# Reshaping a minibinder against an IS200/IS605 family transposase

An arginine on a target loop is the most distinctive residue of this site, with a long side chain to lie against and a charged tip that can hydrogen-bond to backbone. It belongs to a bacterial IS200/IS605 family transposase, and the binder is an 81-residue minibinder. All structures and outcomes here are computed predictions, with no experimental check.

Target sequence: MNSHIQVYLHLVWGTWNRDEIILPSFERELWGELRNLVEKQGCRLLALGGTGNHVHLLVQFNATQTIADFVQILKGGSSIWVNEKVRPNLFFKWQGAYGAFSVGHREVPEIIGYIKKQKQHHANGTTTVGYETTNN

Starting binder: MEILLLLAAMRDKDGVEHYIFVLADGRVLIASRDPDGEVSTRIVEADNPLDVIDEIFDELDGEFIDEEEARRREAVRELLQ

In silico complex, binder last:
């Protein structure tokens, strides 16, 4: 009963070779499987989004395992699931590397917002890239 | 300039490491460390900071930096304070 620890992680990783293999036809099922894998490990998924070649998760992390082990289960489990149950001819593969970054409790709503906005843009088939570098 | 959080980090195709920070005023700070260790910074305005990550990932062939490497970049964050 040590659930008073509030550790929040922004997790991010991409597909092998940045290939656009997270297709609209199964994206929702993949998101569902990732949620299932997070919850099976005793953690809570707060937001999930991504593009055709990478994912962003915000997770309330239970400190019963290492972050590396937690992410390996997410990546390995979802890759096997896609290849065995969804699109065996796709040869779905993630990159080995990932990012994991702590998020303060007060910043959680803002990060949720960032992830939700990105998912909404890709669902509509549009991405706005008009935001520019100001100094260089 | 107050850093709110480190959002992500990536190594690009040229070996340059990019650390993407969100500032307290909502702007995005990008700290880039080249293979020789030289650090440069730039500030961008973006409606969604995740679009900055996408740009580096897709256009610079970025590879996300894993947990071990994330720990090493704390020194870059300290330099920006």
């Amino acid at each position: 009963m040590n659930s008073h620890i509030q550790v929040y992680l922004h997790l991010v990783w991409g597909t092998w070779n940045r290939d656009e293999i997270i297709l609209p036809s199964f994206e929702r099922e993949l998101w569902g499987e990732l949620r299932n894998l997070v919850e099976k490990q005793g953690c809570r998924l707060l937001a999930l989004g991504g593009t055709g070649n990478h994912v962003h998760l915000l997770v309330q992390f239970n400190a019963t395992q290492t972050i590396a082990d937690f992410v390996q289960i997410l990546k390995g489990g979802s890759s096997i699931w896609v290849n065995e149950k969804v699109r065996p001819n796709l040869f779905f593969k993630w990159q080995g590397a990932y990012g994991a970054f702590s998020v303060g409790h007060r910043e959680v709503p803002e990060i949720i917002g960032y992830i939700k906005k990105q998912k909404q843009h890709h669902a509509n088939g549009t991405t706005t890239v008009g935001y520019e570098t100001t100094n260089n | 300039m107050e850093i709110l959080l480190l959002l992500a980090a990536m190594r690009d195709k040229d070996g340059v490491e990019h650390y993407i920070f969100v500032l307290a005023d909502g702007r995005v700070l990008i700290a880039s460390r080249d293979p020789d260790g030289e650090v440069s910074t730039r500030i961008v305005e973006a409606d969604n900071p995740l679009d900055v990550i996408d740009e580096i990932f897709d256009e610079l062939d970025g590879e996300f930096i894993d947990e071990e490497e994330a720990r090493r970049r704390e020194a870059v964050r300290e330099l920006l304070q």

At the start, the binder's first strand lies against target His10, Phe101, Glu107 and Ile111. Its first helix runs from target Tyr114 past His56 and His54 to that arginine, Arg18, and the following loop sets binder Phe64 against target Val12, Trp13 and Tyr98. Each round makes substitutions in the current lead, meaning the best binder so far.

## Round 1: Gly62 and Phe64

Compared with the starting design, the binder with asparagine in place of Gly62 and tyrosine in place of Phe64 shows a large loss of predicted affinity. No reliable bound arrangement emerges, so there are no new contacts to read. The loop may need glycine's flexibility near target Arg18, or the added hydroxyl may suit the Val12 and Trp13 patch poorly. Neither substitution is kept.

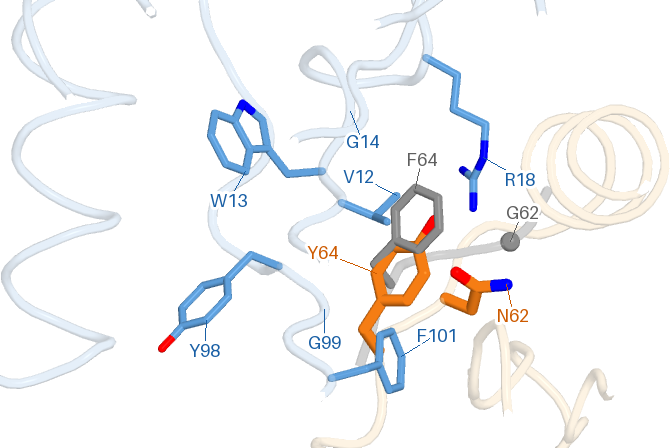
Tyrosine in place of Phe64 and asparagine in place of Gly62 near target Val12, Trp13, Arg18 and Tyr98, with old side chains gray, new ones orange and target residues blue. Only one of the repeated predictions is pictured each time, with dashes for its possible hydrogen bonds; the text follows the consensus of the predictions, so the two can differ.

## Round 2: Pro49 and Phe57

Lysine in place of Pro49 with tryptophan in place of Phe57 is predicted to impair binding. Both first-helix positions keep their partners and add hydrogen bonds, Lys49 to target Tyr114 and the Trp57 backbone to target Arg18. However, binder Asp58 loses its bond to target Asn53, and binder Leu7 stops packing against target His10. The larger ring, or the loss of proline, may shift the helix. The starting design stays.

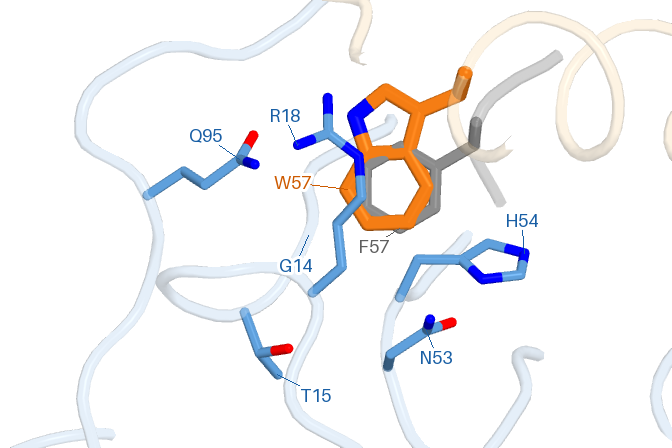
Tryptophan in place of Phe57, among target Arg18, Asn53, His54 and Gln95.

## Round 3: Asp47 and Gly62

One would expect the variant with glutamate in place of Asp47 and alanine in place of Gly62 to bind about as tightly as the current lead. Loop position 47 has no lasting contact either way. Ala62 preserves the backbone bond to target Arg18, so glycine seems dispensable there, although the loop loses packing against target Ala97 and Tyr98. The lead is unchanged.

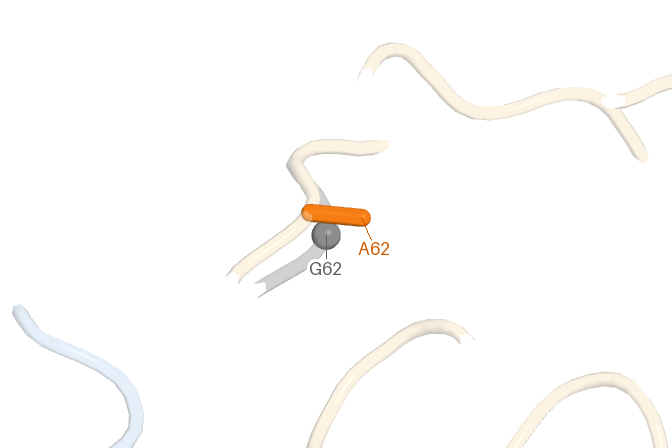
Alanine in place of Gly62, with no target residue near enough to draw.

## Round 4: Asp47, Phe57 and Arg73

Against the current lead, the binder with glutamine in place of Asp47, leucine in place of Phe57 and methionine in place of Arg73 shows a large drop in predicted affinity. The complex cannot be modelled with confidence. Of the replaced residues, only Phe57 touches the target consistently, so losing its ring is the likeliest cause, though this is not isolated. All are dropped.

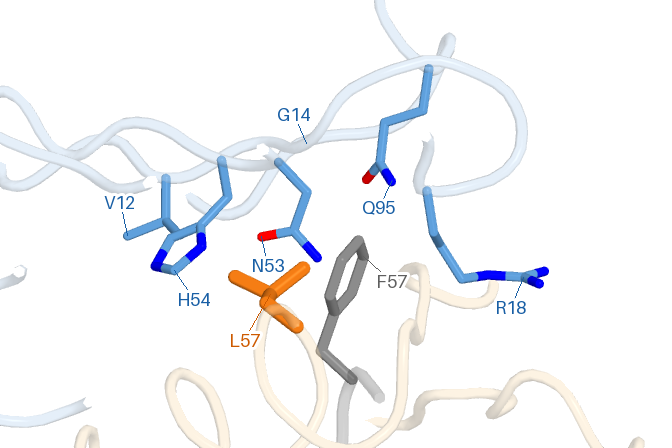
Leucine in place of Phe57, with target Gly14, Arg18, Asn53 and His54.

## Round 5: Ile43 and Phe57

Valine in place of Ile43 with tyrosine in place of Phe57 is predicted to improve binding. Strand position 43 makes no stable contact before or after. Tyr57 narrows its packing to target Arg18 and His54 and bonds to Arg18 through its backbone. Trp57 makes that bond too, so the ring's size and polar tip may matter more. Elsewhere, binder Phe64 trades target Trp13 for Gly99. Both substitutions go forward.

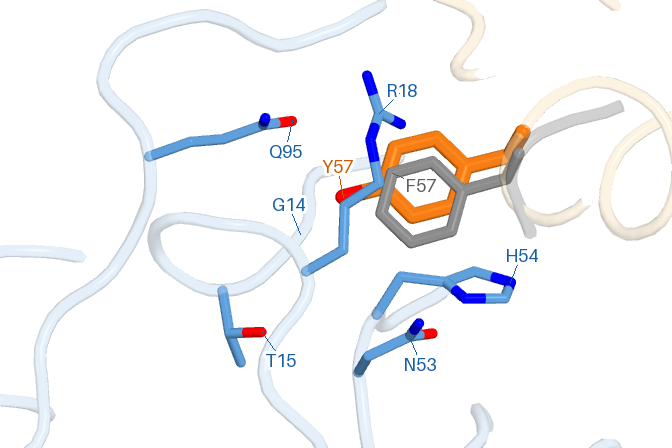
Tyrosine in place of Phe57, beside target Arg18, Asn53, His54 and Gln95.

## Round 6: Asp58 and Asp66

One would expect asparagine in place of Asp58 and threonine in place of Asp66 to give tighter binding than the current lead. Asn58 keeps the helix's hydrogen bond to target Asn53 while removing a negative charge that starts out near target Glu20. In the loop, Asp66 only grazes target Phe101, whereas Thr66 rests on target Tyr98. Binder Tyr57 also gains a bond to the backbone of target Asn53. Less repulsion and better packing may both contribute, and the pair is kept.

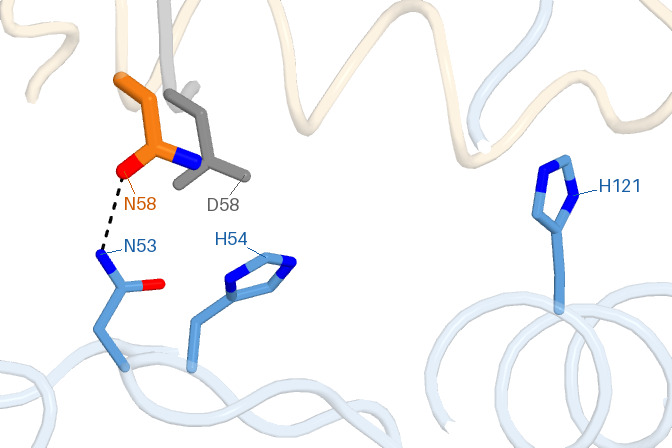
Asparagine in place of Asp58, with target Asn53, His54 and His121.

## Round 7: Ser40, Pro49 and Phe64

Relative to the current lead, the binder with tyrosine in place of Ser40, methionine in place of Pro49 and leucine in place of Phe64 shows a large loss of computed affinity. Position 40 stays off the target, and Met49 and Leu64 keep their predecessors' partners, so direct contacts explain little. Leucine may cover the patch at target Trp13 less well than a ring, and binder Tyr57 loses its bond to target Asn53. None is kept.

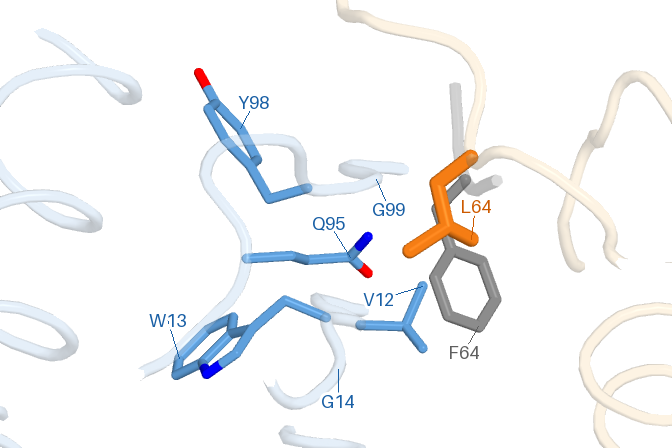
Leucine in place of Phe64, against target Val12, Trp13 and Tyr98.

## Round 8: Leu4 and Pro49

Phenylalanine in place of Leu4 with isoleucine in place of Pro49 is predicted to weaken binding. Leu4, on the first strand, brushes target Glu107 and Glu110, while Phe4 finds no firm contact, plausibly because acidic side chains offer a greasy ring little. Ile49 still meets target Tyr114, but binder Ile53 loses target His56 and binder Ala8 loses target Phe101. The lead stands.

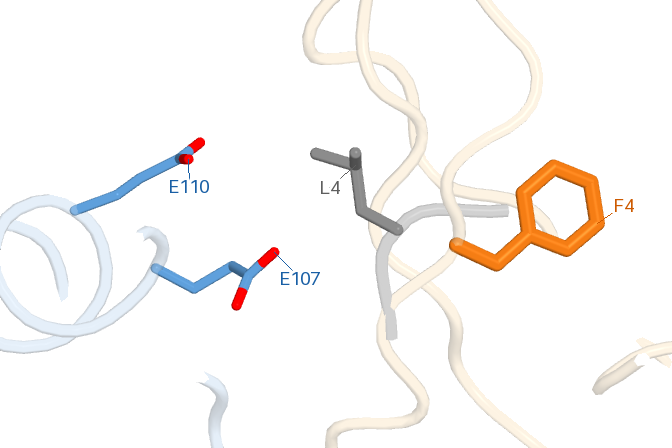
Phenylalanine in place of Leu4, near target Glu107 and Glu110.

## Round 9: Arg42 and Asn48

One would expect the variant with threonine in place of Arg42 and tryptophan in place of Asn48 to bind more weakly than the current lead. Thr42 gives up a faint contact with target Thr134. Trp48 leaves target Tyr114, whose backbone Asn48 hydrogen-bonds, for Lys117 and His121, and binder Asp47 loses its backbone bond to target Lys117. The bulky indole may displace this loop. Both are discarded.

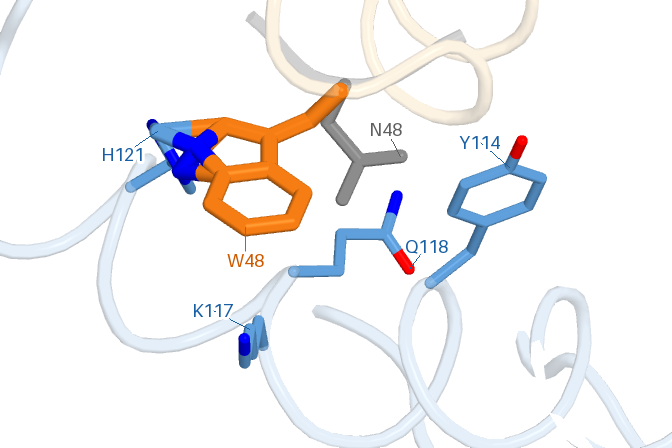
Tryptophan in place of Asn48, with target Tyr114, Lys117 and His121.

## Round 10: Leu4, Glu45 and Leu50

Compared with the current lead, the binder with lysine in place of Leu4, arginine in place of Glu45 and phenylalanine in place of Leu50 shows a gain in predicted affinity. Lys4 turns a glancing contact into packing against target Glu107 and a salt bridge with Glu110. Arg45 retains its loop's backbone bond to target Gly130 and adds a salt bridge with Glu132.

On the helix, Phe50 keeps target His56, Tyr114 and Ile115, gives up Gln118, and reaches His10 and Ile111. Complementary charges and a better-filled pocket are both plausible reasons, but their shares cannot be separated. All three go forward.

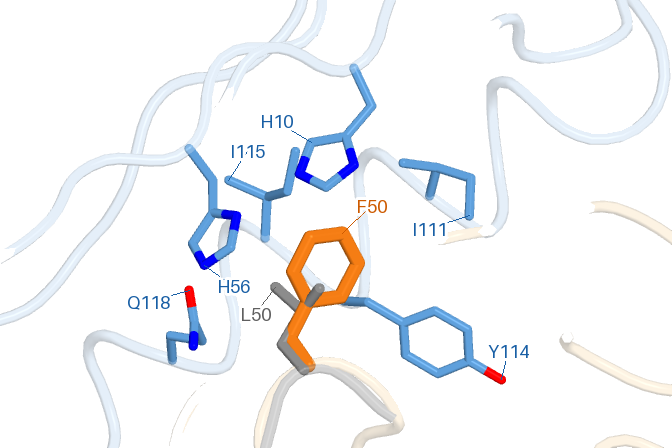
Phenylalanine in place of Leu50, among target His10, His56, Ile111, Tyr114 and Ile115.

## Round 11: Lys4 and Ile53

Leucine in place of Lys4 with leucine in place of Ile53 is predicted to impair binding. Leu4 touches target Glu107 but cannot form the salt bridge with Glu110. Binder Leu53 still lies against target His56, yet binder Tyr57 loses its hold on target Asn53. Either the missing charge or a nudged helix could be responsible, and the lead is retained.

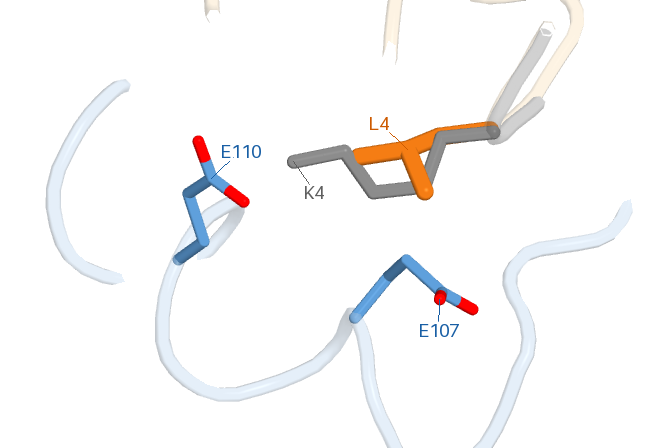
Leucine in place of Lys4, beside target Glu107 and Glu110.

## Round 12: Lys4 and Asn58

One would expect glutamine in place of Lys4 and leucine in place of Asn58 to give far weaker binding than the current lead. Gln4 reduces the salt bridge with target Glu110 to a hydrogen bond. The Leu58 side chain cannot bond to target Asn53, and neighbouring Tyr57 loses its bonds to target Arg18 and Asn53. This suggests that positions 57 and 58 work as a polar unit. Neither substitution is kept.

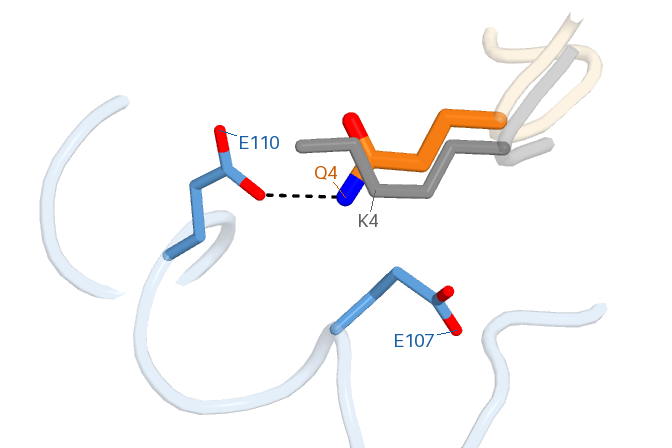
Glutamine in place of Lys4, beside target Glu107 and Glu110.

## Round 13: Asp47 and Ala75

Against the current lead, the binder with glutamate in place of Asp47 and isoleucine in place of Ala75 shows higher predicted affinity. The contacts do not explain this: Asp47 only skims target Tyr114, and neither new residue engages the target consistently. Ile75, in the third helix, might support the binder's own fold, but that is a guess. Both join the lead.

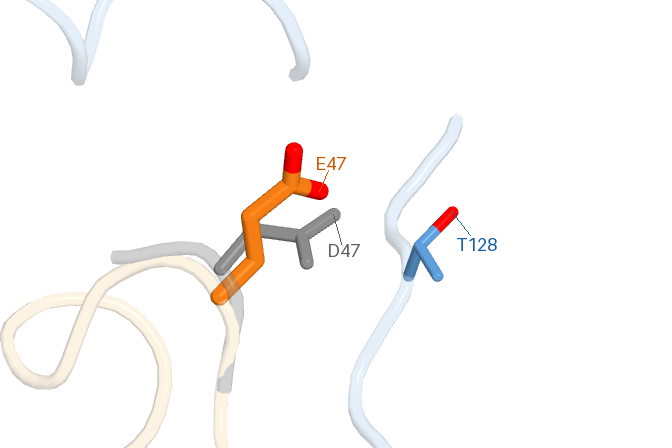
Glutamate in place of Asp47, with target Thr128.

## Round 14: Leu29 and Asn48

Threonine in place of Leu29 with aspartate in place of Asn48 is predicted to make little difference to binding. Strand position 29 remains outside the interface. Asp48 loses the bond to the backbone of target Tyr114, and binder Asp54 loses its bond to target Gln118, so neither bond appears essential. The lead stays as it is.

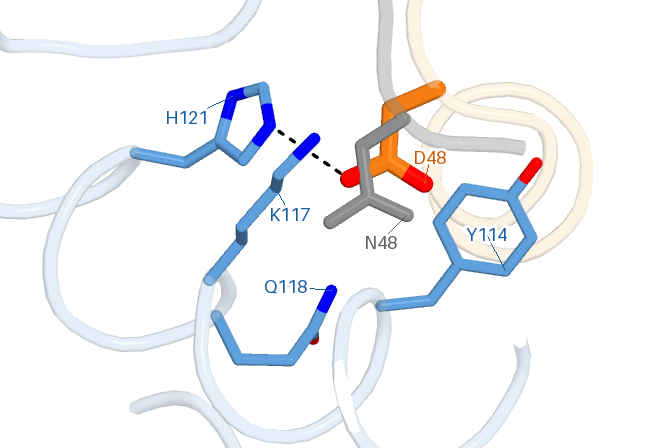
Aspartate in place of Asn48, near target Tyr114, Lys117 and Gln118.

## Round 15: Val43 and Asn48

One would expect the variant with isoleucine in place of Val43 and leucine in place of Asn48 to bind about as tightly as the current lead. Position 43 stays marginal. Leu48 exchanges the hydrogen bond for packing along target Tyr114, Lys117, Gln118 and His121, and binder Asp51 gains a bond to that histidine. Broader contact brings no evident benefit, and neither substitution is adopted.

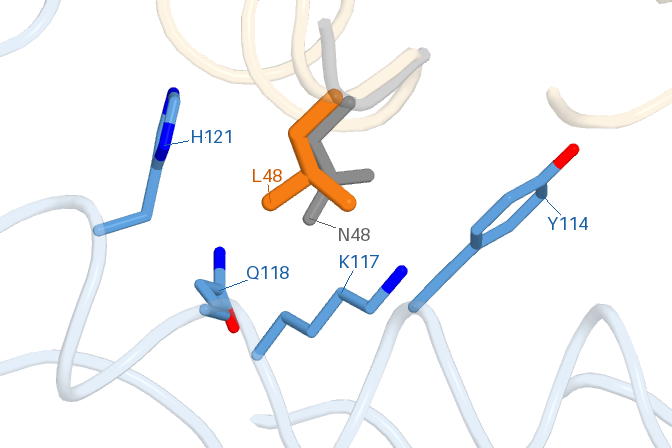
Leucine in place of Asn48, along target Tyr114, Lys117, Gln118 and His121.

## Round 16: Glu47 and Asp51

Relative to the current lead, the binder with isoleucine in place of Glu47 and asparagine in place of Asp51 shows essentially unchanged predicted affinity. Ile47 picks up target Thr127, while helix position 51 lets go of target Val129. These changes along the same target loop may cancel out. The lead carries on.

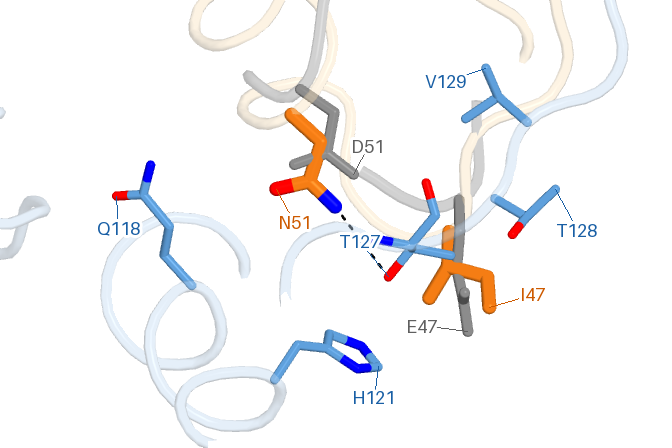
Asparagine in place of Asp51 and isoleucine in place of Glu47, near target Gln118, Thr127 and Val129.

## Round 17: Ala46 and Glu67

Methionine in place of Ala46 with lysine in place of Glu67 is predicted to impair binding severely. Glu67, in the second helix, pairs backbone to backbone with target Ala100, lies against Phe101 and hydrogen-bonds to the backbone and side chain of Ser102. Lys67 holds none of this, whereas Met46 forfeits only a light touch on target Gly130. That points toward the charge reversal, and both are rejected.

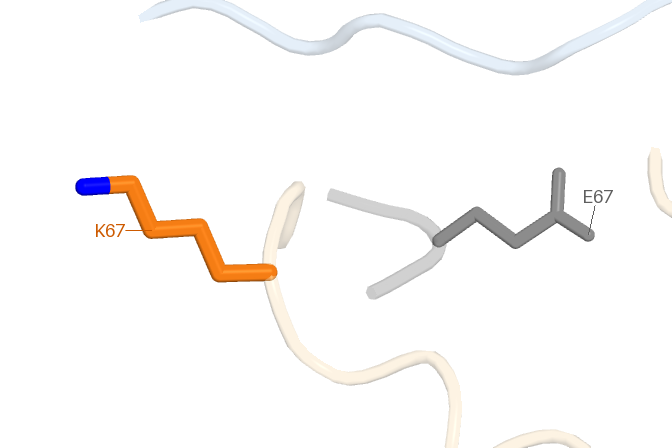
Lysine in place of Glu67, with the old binder laid onto the new pose and no target residue near enough to draw.

## Round 18: Glu47 and Glu67

One would expect phenylalanine in place of Glu47 and isoleucine in place of Glu67 to give much weaker binding than the current lead. Phe47 just reaches target Thr128. Ile67 keeps the backbone bond to target Ala100 and packs along that strand, but loses the hydrogen bonds to Ser102. As with lysine, the likely problem is a side chain unable to accept them. Neither is kept.

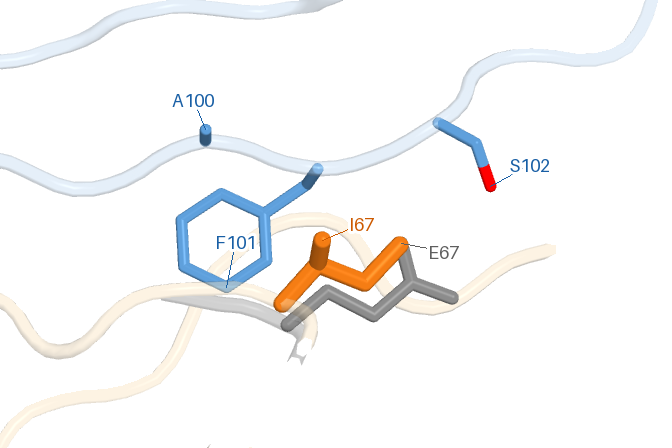
Isoleucine in place of Glu67, against target Ala100, Phe101 and Ser102.

## What this target wants from a binder

The best design is the lead from round 13, which has a confidently modelled interface and is predicted to bind far better than the start.

Final binder: MEIKLLLAAMRDKDGVEHYIFVLADGRVLIASRDPDGEVSTRVVRAENPFDVIDEIYNELDGEFITEEEARRREIVRELLQ

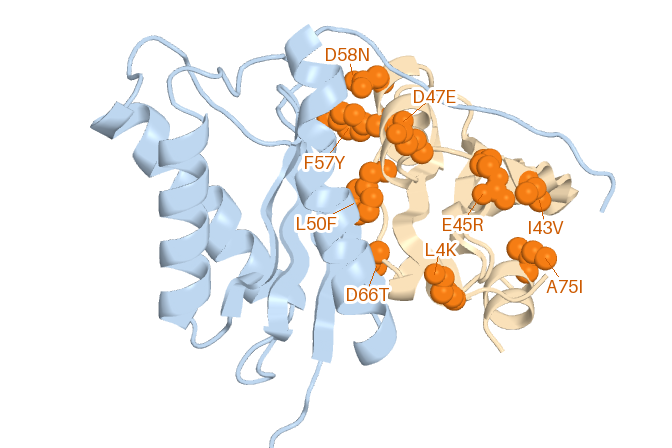
The whole final complex, with the target pale blue, the binder pale orange and side chains that differ from the start as orange spheres.

Because substitutions come in groups, preferences at single positions are inferences. The predictions favor aromatic anchors on the binder: Phe50 among target His10, His56, Tyr114 and Ile115, Tyr57 against target Arg18, Asn53 and His54, and Phe64 on target Val12, Trp13 and Tyr98. Around these they favor matched polar groups, with Lys4 facing target Glu110, neutral Asn58 bonding to target Asn53, and Glu67 accepting hydrogen bonds from target Ser102. The nonpolar stretch of the first strand covers target Phe101 and Ile111, while binder positions 47 and 48 tolerate several side chains.

The predictions argue against leucine or tryptophan at binder position 57, leucine or tyrosine at 64, tryptophan at 48, and nonpolar side chains at 4, 58 or 67. They also favor keeping Pro49 at the start of the first helix and avoiding a positive charge at 67.